The target was a DUF3768 domain-containing protein.

Target sequence: MPMLAEDNFAVDFSCTTCGTIINALTGPSHCPQCQAAAPDHGFPTAEAVKIAEQNDRFRAGLLKGNASDLRGQVVVTSAVNGMGRDFLTSALMAVAGDSTFTPDNDPYGDHGFGTVTVLTVRLFWKIDLYDEQLVYGSPAPANPAVTRRVLTIMFPSDY

Starting binder sequence: MRRRRKALDLVPLDLAEILGFLFPDFPIYDVENGRIPRQPDPDDPTENDRRHDEIYDRVMDRLEQ

Predicted complex (target, then binder):
């Protein structure tokens, strides 16, 4: 079942073709503006699109430094850390450049999880959106002012 | 076959140490000594936890096919 608005609140969806905002109780099958069909997993929410853009800038900022409005940190599992500095550098570069989002790894369209291959070794990464204390989920994940990101890099077997 | 969720054994990265020459004025990352995010609580999962568990299962299912 597509996402339902609890308590009868409509949700803003974003057309993946023309970008218009569609306010509806459930995910629309077609864009009312441009008539494009929704992708197989539905149009993303407008919130997810904002989060995806921020998540992409956060990861790209590891190498470019162009994400000063986004606060957060990078952690790795101890197993990944044990691979050494050269491996970690390669992993950070791969994660920063990752744009391989599919319905399987990105069903929400928020670019919060991905997979990369570094020197024939598969890694997973995820971005968690926390409150400023790193204790609870962010009260408003698409608002950088109240959100701290944690990018985690791990082997699949670590998860 | 999905394993039971476990706490990740996390190490914060010092990006300046690892990437040092690339980001001399690196303002966007706060590496707090000893600070590890709260581990997932299976009795009180966040929305992050729920989504990432679902996605992990989907990705692992594809890799096993």
């Amino acid at each position: 079942m597509p996402m339902l608005a609890e308590d009868n609140f409509a949700v803003d969806f974003s057309c993946t073709t023309c970008g218009t905002i569609i306010n509806a109780l459930t995910g629309p099958s077609h864009c009312p503006q441009c008539q494009a069909a929704a992708p197989d997993h539905g149009f993303p929410t407008a919130e997810a699109v904002k989060i995806a853009e921020q998540n992409d800038r956060f990861r790209a900022g590891l190498l470019k430094g162009n994400a000063s409005d986004l606060r957060g940190q990078v952690v790795v599992t101890s197993a990944v850390n044990g691979m050494g500095r050269d491996f970690l550098t390669s992993a950070l570069m791969a994660v920063a450049g990752d744009s391989t989002f599919t319905p399987d790894n990105d069903p929400y369209g928020d670019h919060g999880f991905g997979t990369v291959t570094v020197l024939t070794v598969r890694l997973f990464w995820k971005i968690d959106l926390y409150d400023e204390q790193l204790v609870y989920g962010s009260p408003a994940p698409a608002n950088p002012a109240v959100t701290r990101r944690v990018l985690t890099i791990m082997f699949p077997s670590d998860y | 076959m999905r394993r039971r969720r476990k706490a990740l054994d996390l190490v914060p990265l010092d990006l300046a140490e690892i990437l040092g020459f690339l980001f001399p004025d690196f303002p966007i990352y706060d590496v707090e000594n000893g600070r590890i995010p709260r581990q997932p609580d299976p009795d009180d999962p966040t929305e992050n936890d729920r989504r990432h568990d679902e996605i992990y299962d989907r990705v692992m299912d594809r890799l096993e096919q």

All structures and effects on binding described here came from computed models of the complex, not from measurements.

## Mutant 1: D9E+R51E

The predicted affinity conferred by D9E+R51E roughly equalled that of the parent sequence, which was retained. In a binder loop, E9 preserved the aspartate's backbone and side-chain hydrogen bonds to target S78. On the second helix, E51 still lay against target Y108, but a salt bridge to target D110 became a like-charge pairing. Packing gained elsewhere may have offset this.

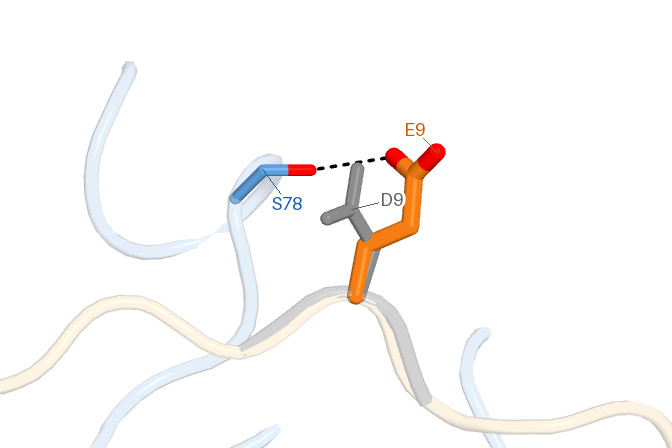
D9E beside target S78, with the old side chain in gray, the new one in orange and the target in blue. In every panel, a dashed line is a polar contact in that particular model; only those that persist from model to model count as bonds in the text.

## Mutant 2: R38V+N48Y

Once R38V+N48Y was in the sequence, predicted affinity was essentially unchanged, and neither change was kept. Loop residue 38 held its backbone pairing with target L134 and its packing against V135, but lost a hydrogen bond to Y130. On the second helix, Y48 traded a bond to the target L129 backbone for contact with L129 and P141.

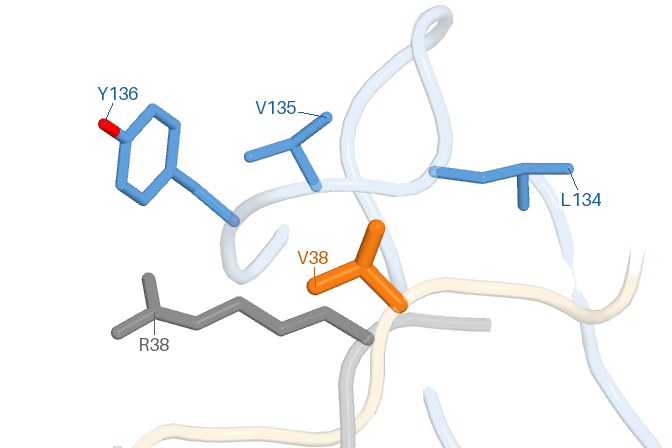
R38V with target L134, V135 and Y136.

## Mutant 3: P12V+F23W

For the P12V+F23W mutant, predicted affinity for the target rose, and it became the parent sequence. In the binder's strand, V12 rested on target V75, which proline had only grazed; β-branched valine generally suits strands. Loop residue W23 retained the contacts with target L63 and K64, reached G65 and hydrogen-bonded to the L63 backbone. Either change could have supplied the gain.

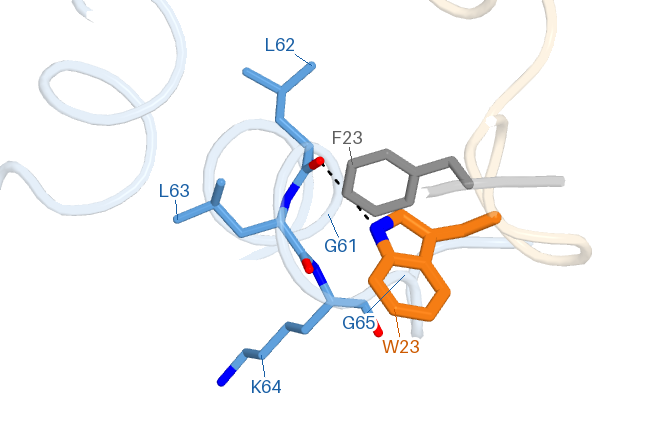
F23W with the target segment from G61 to G65.

## Mutant 4: R35H

The computed affinity conferred by R35H about matched that of the parent sequence, which stayed in place. In its loop, R35 had bonded to the backbone of target Q133 and leaned on Q133 and L134, whereas the shorter histidine scarcely reached the target. The arginine's contacts therefore seemed dispensable.

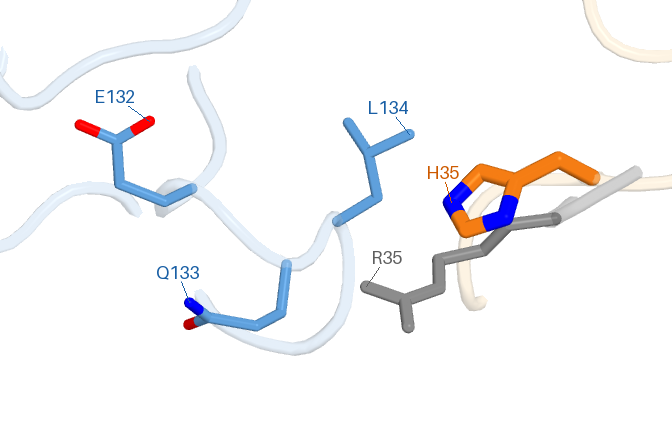
R35H with target E132, Q133 and L134.

## Mutant 5: D9L+V12L+D49W

Once D9L+V12L+D49W was introduced, predicted affinity was far lower, and the mutant was discarded. None of the new residues held a stable target contact. The binder shifted, losing the bonds from position 9 to target S78, the packing on target V75 and the backbone pairing of binder V11 with target V76. Disruption of this strand probably outweighed any benefit of removing the charge of binder D49 from beside target D128.

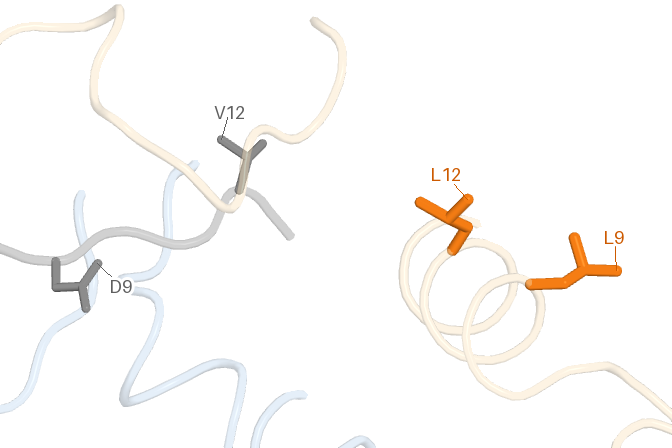
D9L and V12L, with the old binder laid onto the new pose and no target residue close enough to draw.

## Mutant 6: L63W

For the L63W mutant, modelled affinity stayed about level, and leucine was retained. Near the end of the binder's second helix, tryptophan kept the contacts with target R122 and F124 and extended to T115 and P156. Covering more surface here brought no evident advantage.

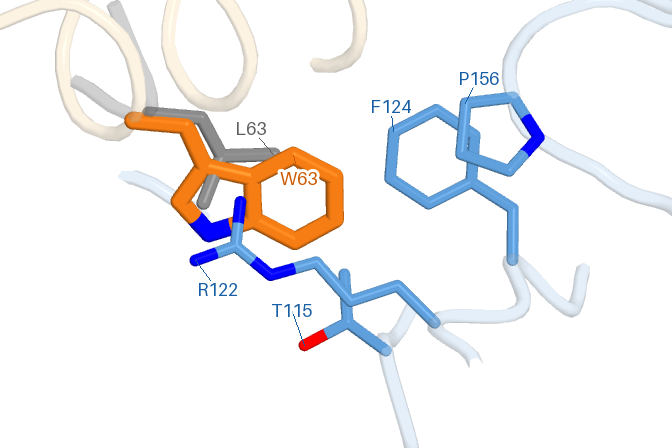
L63W with target T115, R122, F124 and P156.

## Mutant 7: W23N

The predicted affinity conferred by W23N exceeded that of the parent sequence, and the change was carried forward. Asparagine gave up tryptophan's contacts with target L63, stayed against K64 and hydrogen-bonded to the backbone at G61 and G65. A small amide may suit this exposed main chain better than a bulky ring. Binder I18, L19 and F21 also gained packing on target L92, T89 and L63, respectively.

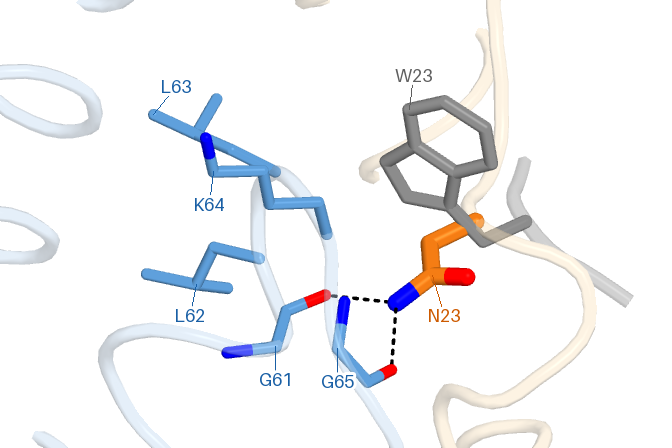
W23N with target G61, L62, L63, K64 and G65.

## Mutant 8: L8K+D30N+R51L

With L8K+D30N+R51L in the sequence, predicted affinity was lower, and the changes were dropped. Loop residue 8 lost contact with target D158. Neutralizing loop residue D30 and helical R51 removed their salt bridges to target R148 and D110, although binder E32 took over the pairing with R148. Binder D9 also lost its side-chain bond to target S78, so no single cause could be assigned.

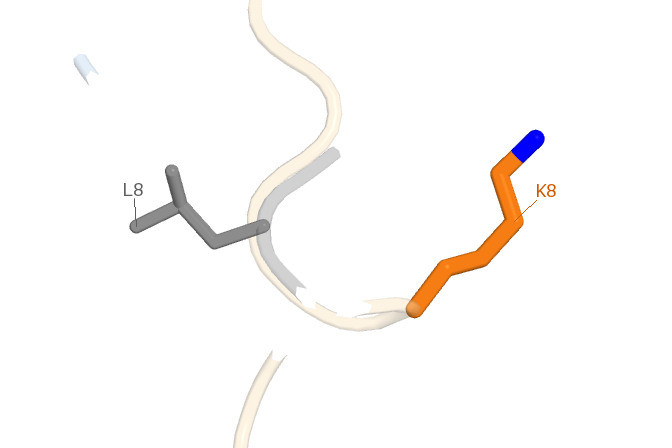
L8K, with the old binder superimposed on the new pose and no target residue near enough to show.

## Mutant 9: D25F+D30H+V59T

For the D25F+D30H+V59T mutant, computed affinity fell, leaving the parent sequence in place. F25 lost the loop's backbone bonds to target A67 and S68. H30 left target R148 for a site around F58, L62 and G72, suggesting a rearranged loop whose new contacts did not repay the losses. On the second helix, the more polar T59 touched target F124 but no longer N105.

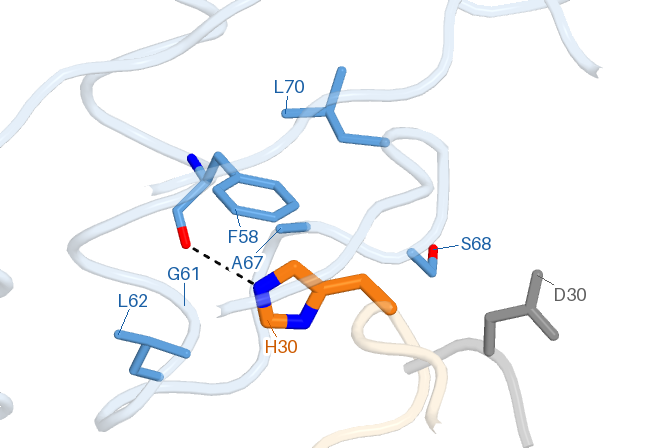
D30H with target F58, G61, L62, A67, S68 and L70, the old binder being laid onto the new pose.

## Mutant 10: L15A+R38E

The predicted affinity conferred by L15A+R38E trailed that of the parent sequence by a wide margin, and the pair was rejected. On the first helix, L15 had occupied a hydrophobic patch formed by target L62, V74 and L92, which alanine failed to engage. E38 kept the arginine's contacts. The vacated patch was thus the likelier cause, although the charge reversal was not tested alone.

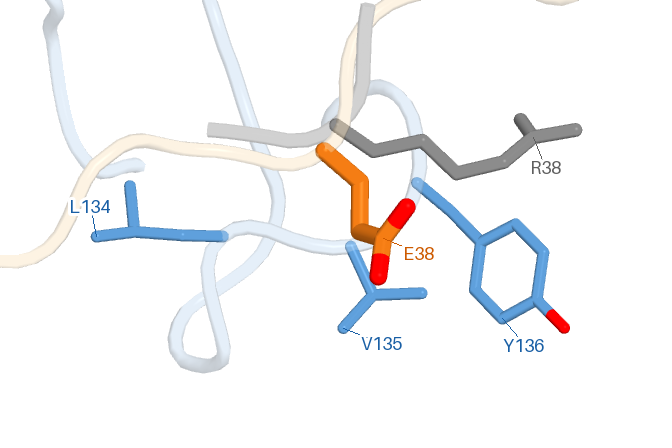
R38E with target L134, V135 and Y136.

## Mutant 11: L15I+I36L+N48Q

Once L15I+I36L+N48Q was in place, predicted affinity was higher, and this mutant became the parent sequence. I15 maintained the packing against target L62, V74 and L92, while loop residue L36 only brushed target V75. Q48 kept its bond to the target L129 backbone and also lay against and hydrogen-bonded to D128. Glutamine's longer reach offered a plausible explanation, but its contribution was not isolated.

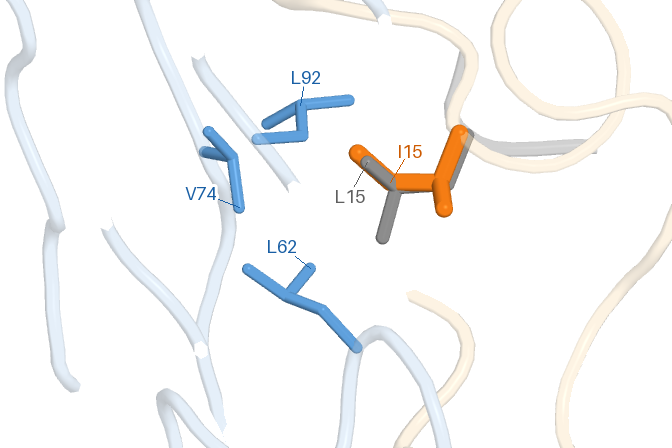
L15I with target L62, V74 and L92.

## Mutant 12: R5F+I28A

For the R5F+I28A mutant, modelled affinity rose relative to the parent sequence, and both changes were adopted. Neither loop position made a persistent target contact before or after, so direct contacts did not explain the result. Elsewhere, binder K6 met target Y159 and binder D30 regained a salt bridge to target R148 that had lapsed in mutant 11, while other contacts disappeared.

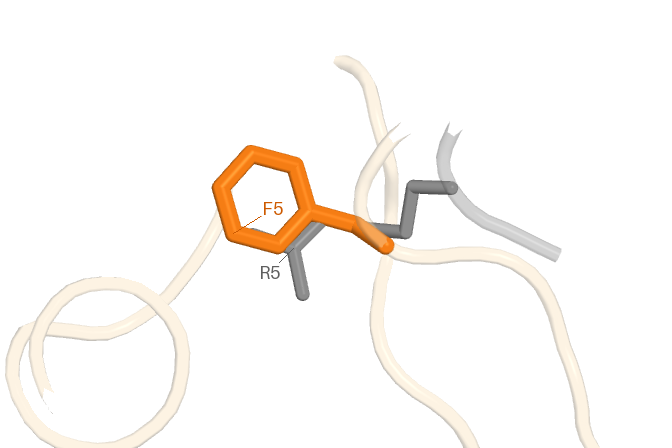
R5F, with no target residue close enough to draw.

## Mutant 13: R58K

The predicted affinity conferred by R58K was about equal to that of the parent sequence, so arginine remained. On the second helix, lysine preserved the positive charge and the packing against target D104. It lacked the hydrogen bond to target H41, which apparently contributed little.

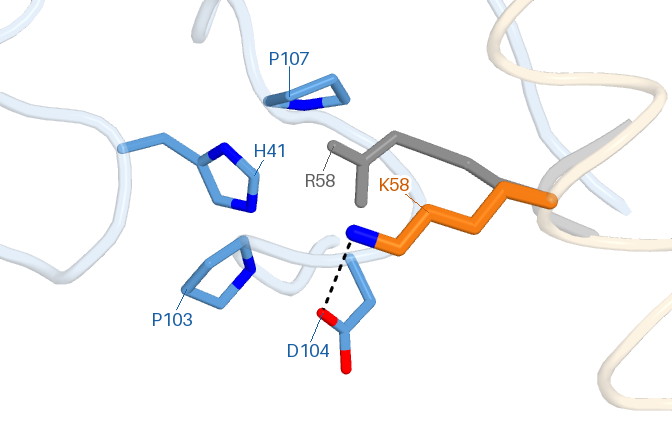
R58K with target H41, P103, D104 and P107.

## Mutant 14: L8T

Once L8T was in the sequence, computed affinity was lower, and the change was not kept. L8 had only skimmed the target around M154, D158 and Y159, and threonine made no lasting contact. Binder F5 moved onto that surface, but binder D9 lost its side-chain bond to target S78, as in the mutant containing L8K. Leucine may therefore have helped position its neighbour.

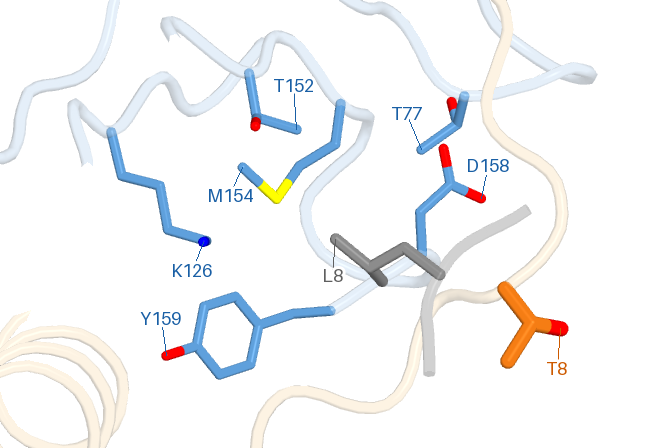
L8T with target T77, K126, T152, M154, D158 and Y159.

## Mutant 15: D9R+V59I

For the D9R+V59I mutant, predicted affinity fell, and the parent sequence was retained. R9 kept the backbone pairing with target S78 but lost the aspartate's other bonds and packing there. The larger I59 stayed on target F124 and exchanged N105 for F113, G114 and T115, while binder I55 also left N105. Either site could have contributed to the decline.

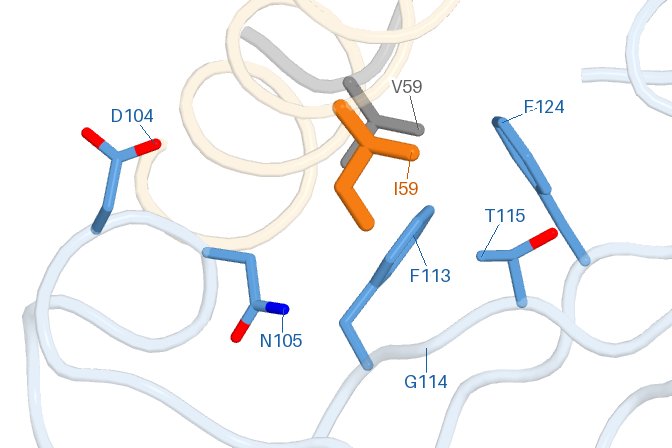
V59I with target D104, N105, F113, G114, T115 and F124.

## Mutant 16: D9R+D25S

The modelled affinity conferred by D9R+D25S trailed that of the parent sequence, and neither change was adopted. R9 again kept only the backbone pairing with target S78. S25 preserved contacts with target N66 and S68 and replaced a bond to A67 with one to G65. The decline shared by both D9R mutants pointed to position 9, though arginine was never tested alone.

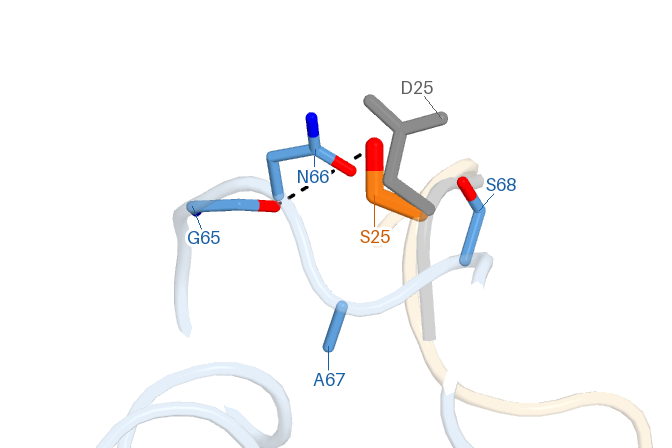
D25S with target G65, N66, A67 and S68.

## The resulting binder and the target's preferences

The best design was mutant 12, which differed from the starting binder by R5F+P12V+L15I+F23N+I28A+I36L+N48Q. Its predicted binding was far better than at the start, and its interface was modelled with confidence.

Final binder sequence: MRRRFKALDLVVLDIAEILGFLNPDFPAYDVENGRLPRQPDPDDPTEQDRRHDEIYDRVMDRLEQ

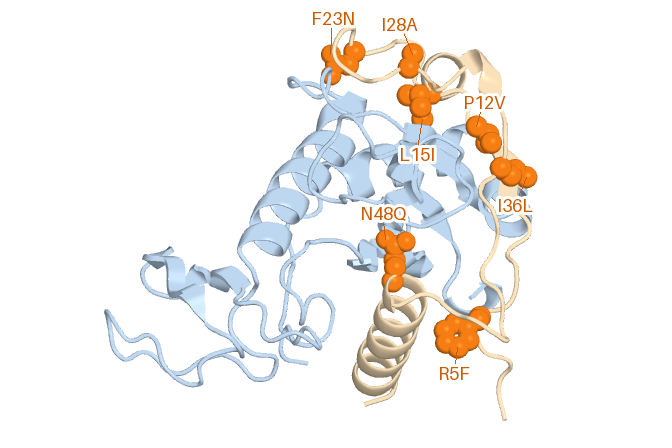
The final complex, with the target in pale blue, the binder in pale orange and side chains that differ from the start as orange spheres.

The predictions favored a binder whose residues 9 to 13 paired with the target backbone from V74 to S78. Position 9 appeared to need a side chain that hydrogen-bonded to S78, as aspartate and glutamate did, and leucine was preferred at position 8. Valine at position 12 rested on target V75. Leucine or isoleucine at position 15 covered target L62, V74 and L92, with binder I18 and L19 extending this hydrophobic contact.

In the following loop, the models favored compact polar residues: asparagine over tryptophan at position 23, and, less certainly, aspartate at positions 25 and 30, the latter facing target R148. On the second helix, Q48 and H52 hydrogen-bonded to target D128, while binder I55, Y56, V59, M60 and L63 covered the surface around target F113 and F124, although several of these positions were never varied.

Extra bulk at binder position 63 offered no predicted gain, and positions 35 and 58 tolerated the substitutions tried. With the caveat that most changes came in combination, the predictions argued against leucine or arginine at position 9, polar residues at position 8, alanine at position 15, and changes that pulled the strand or the loop around position 25 away from the target backbone.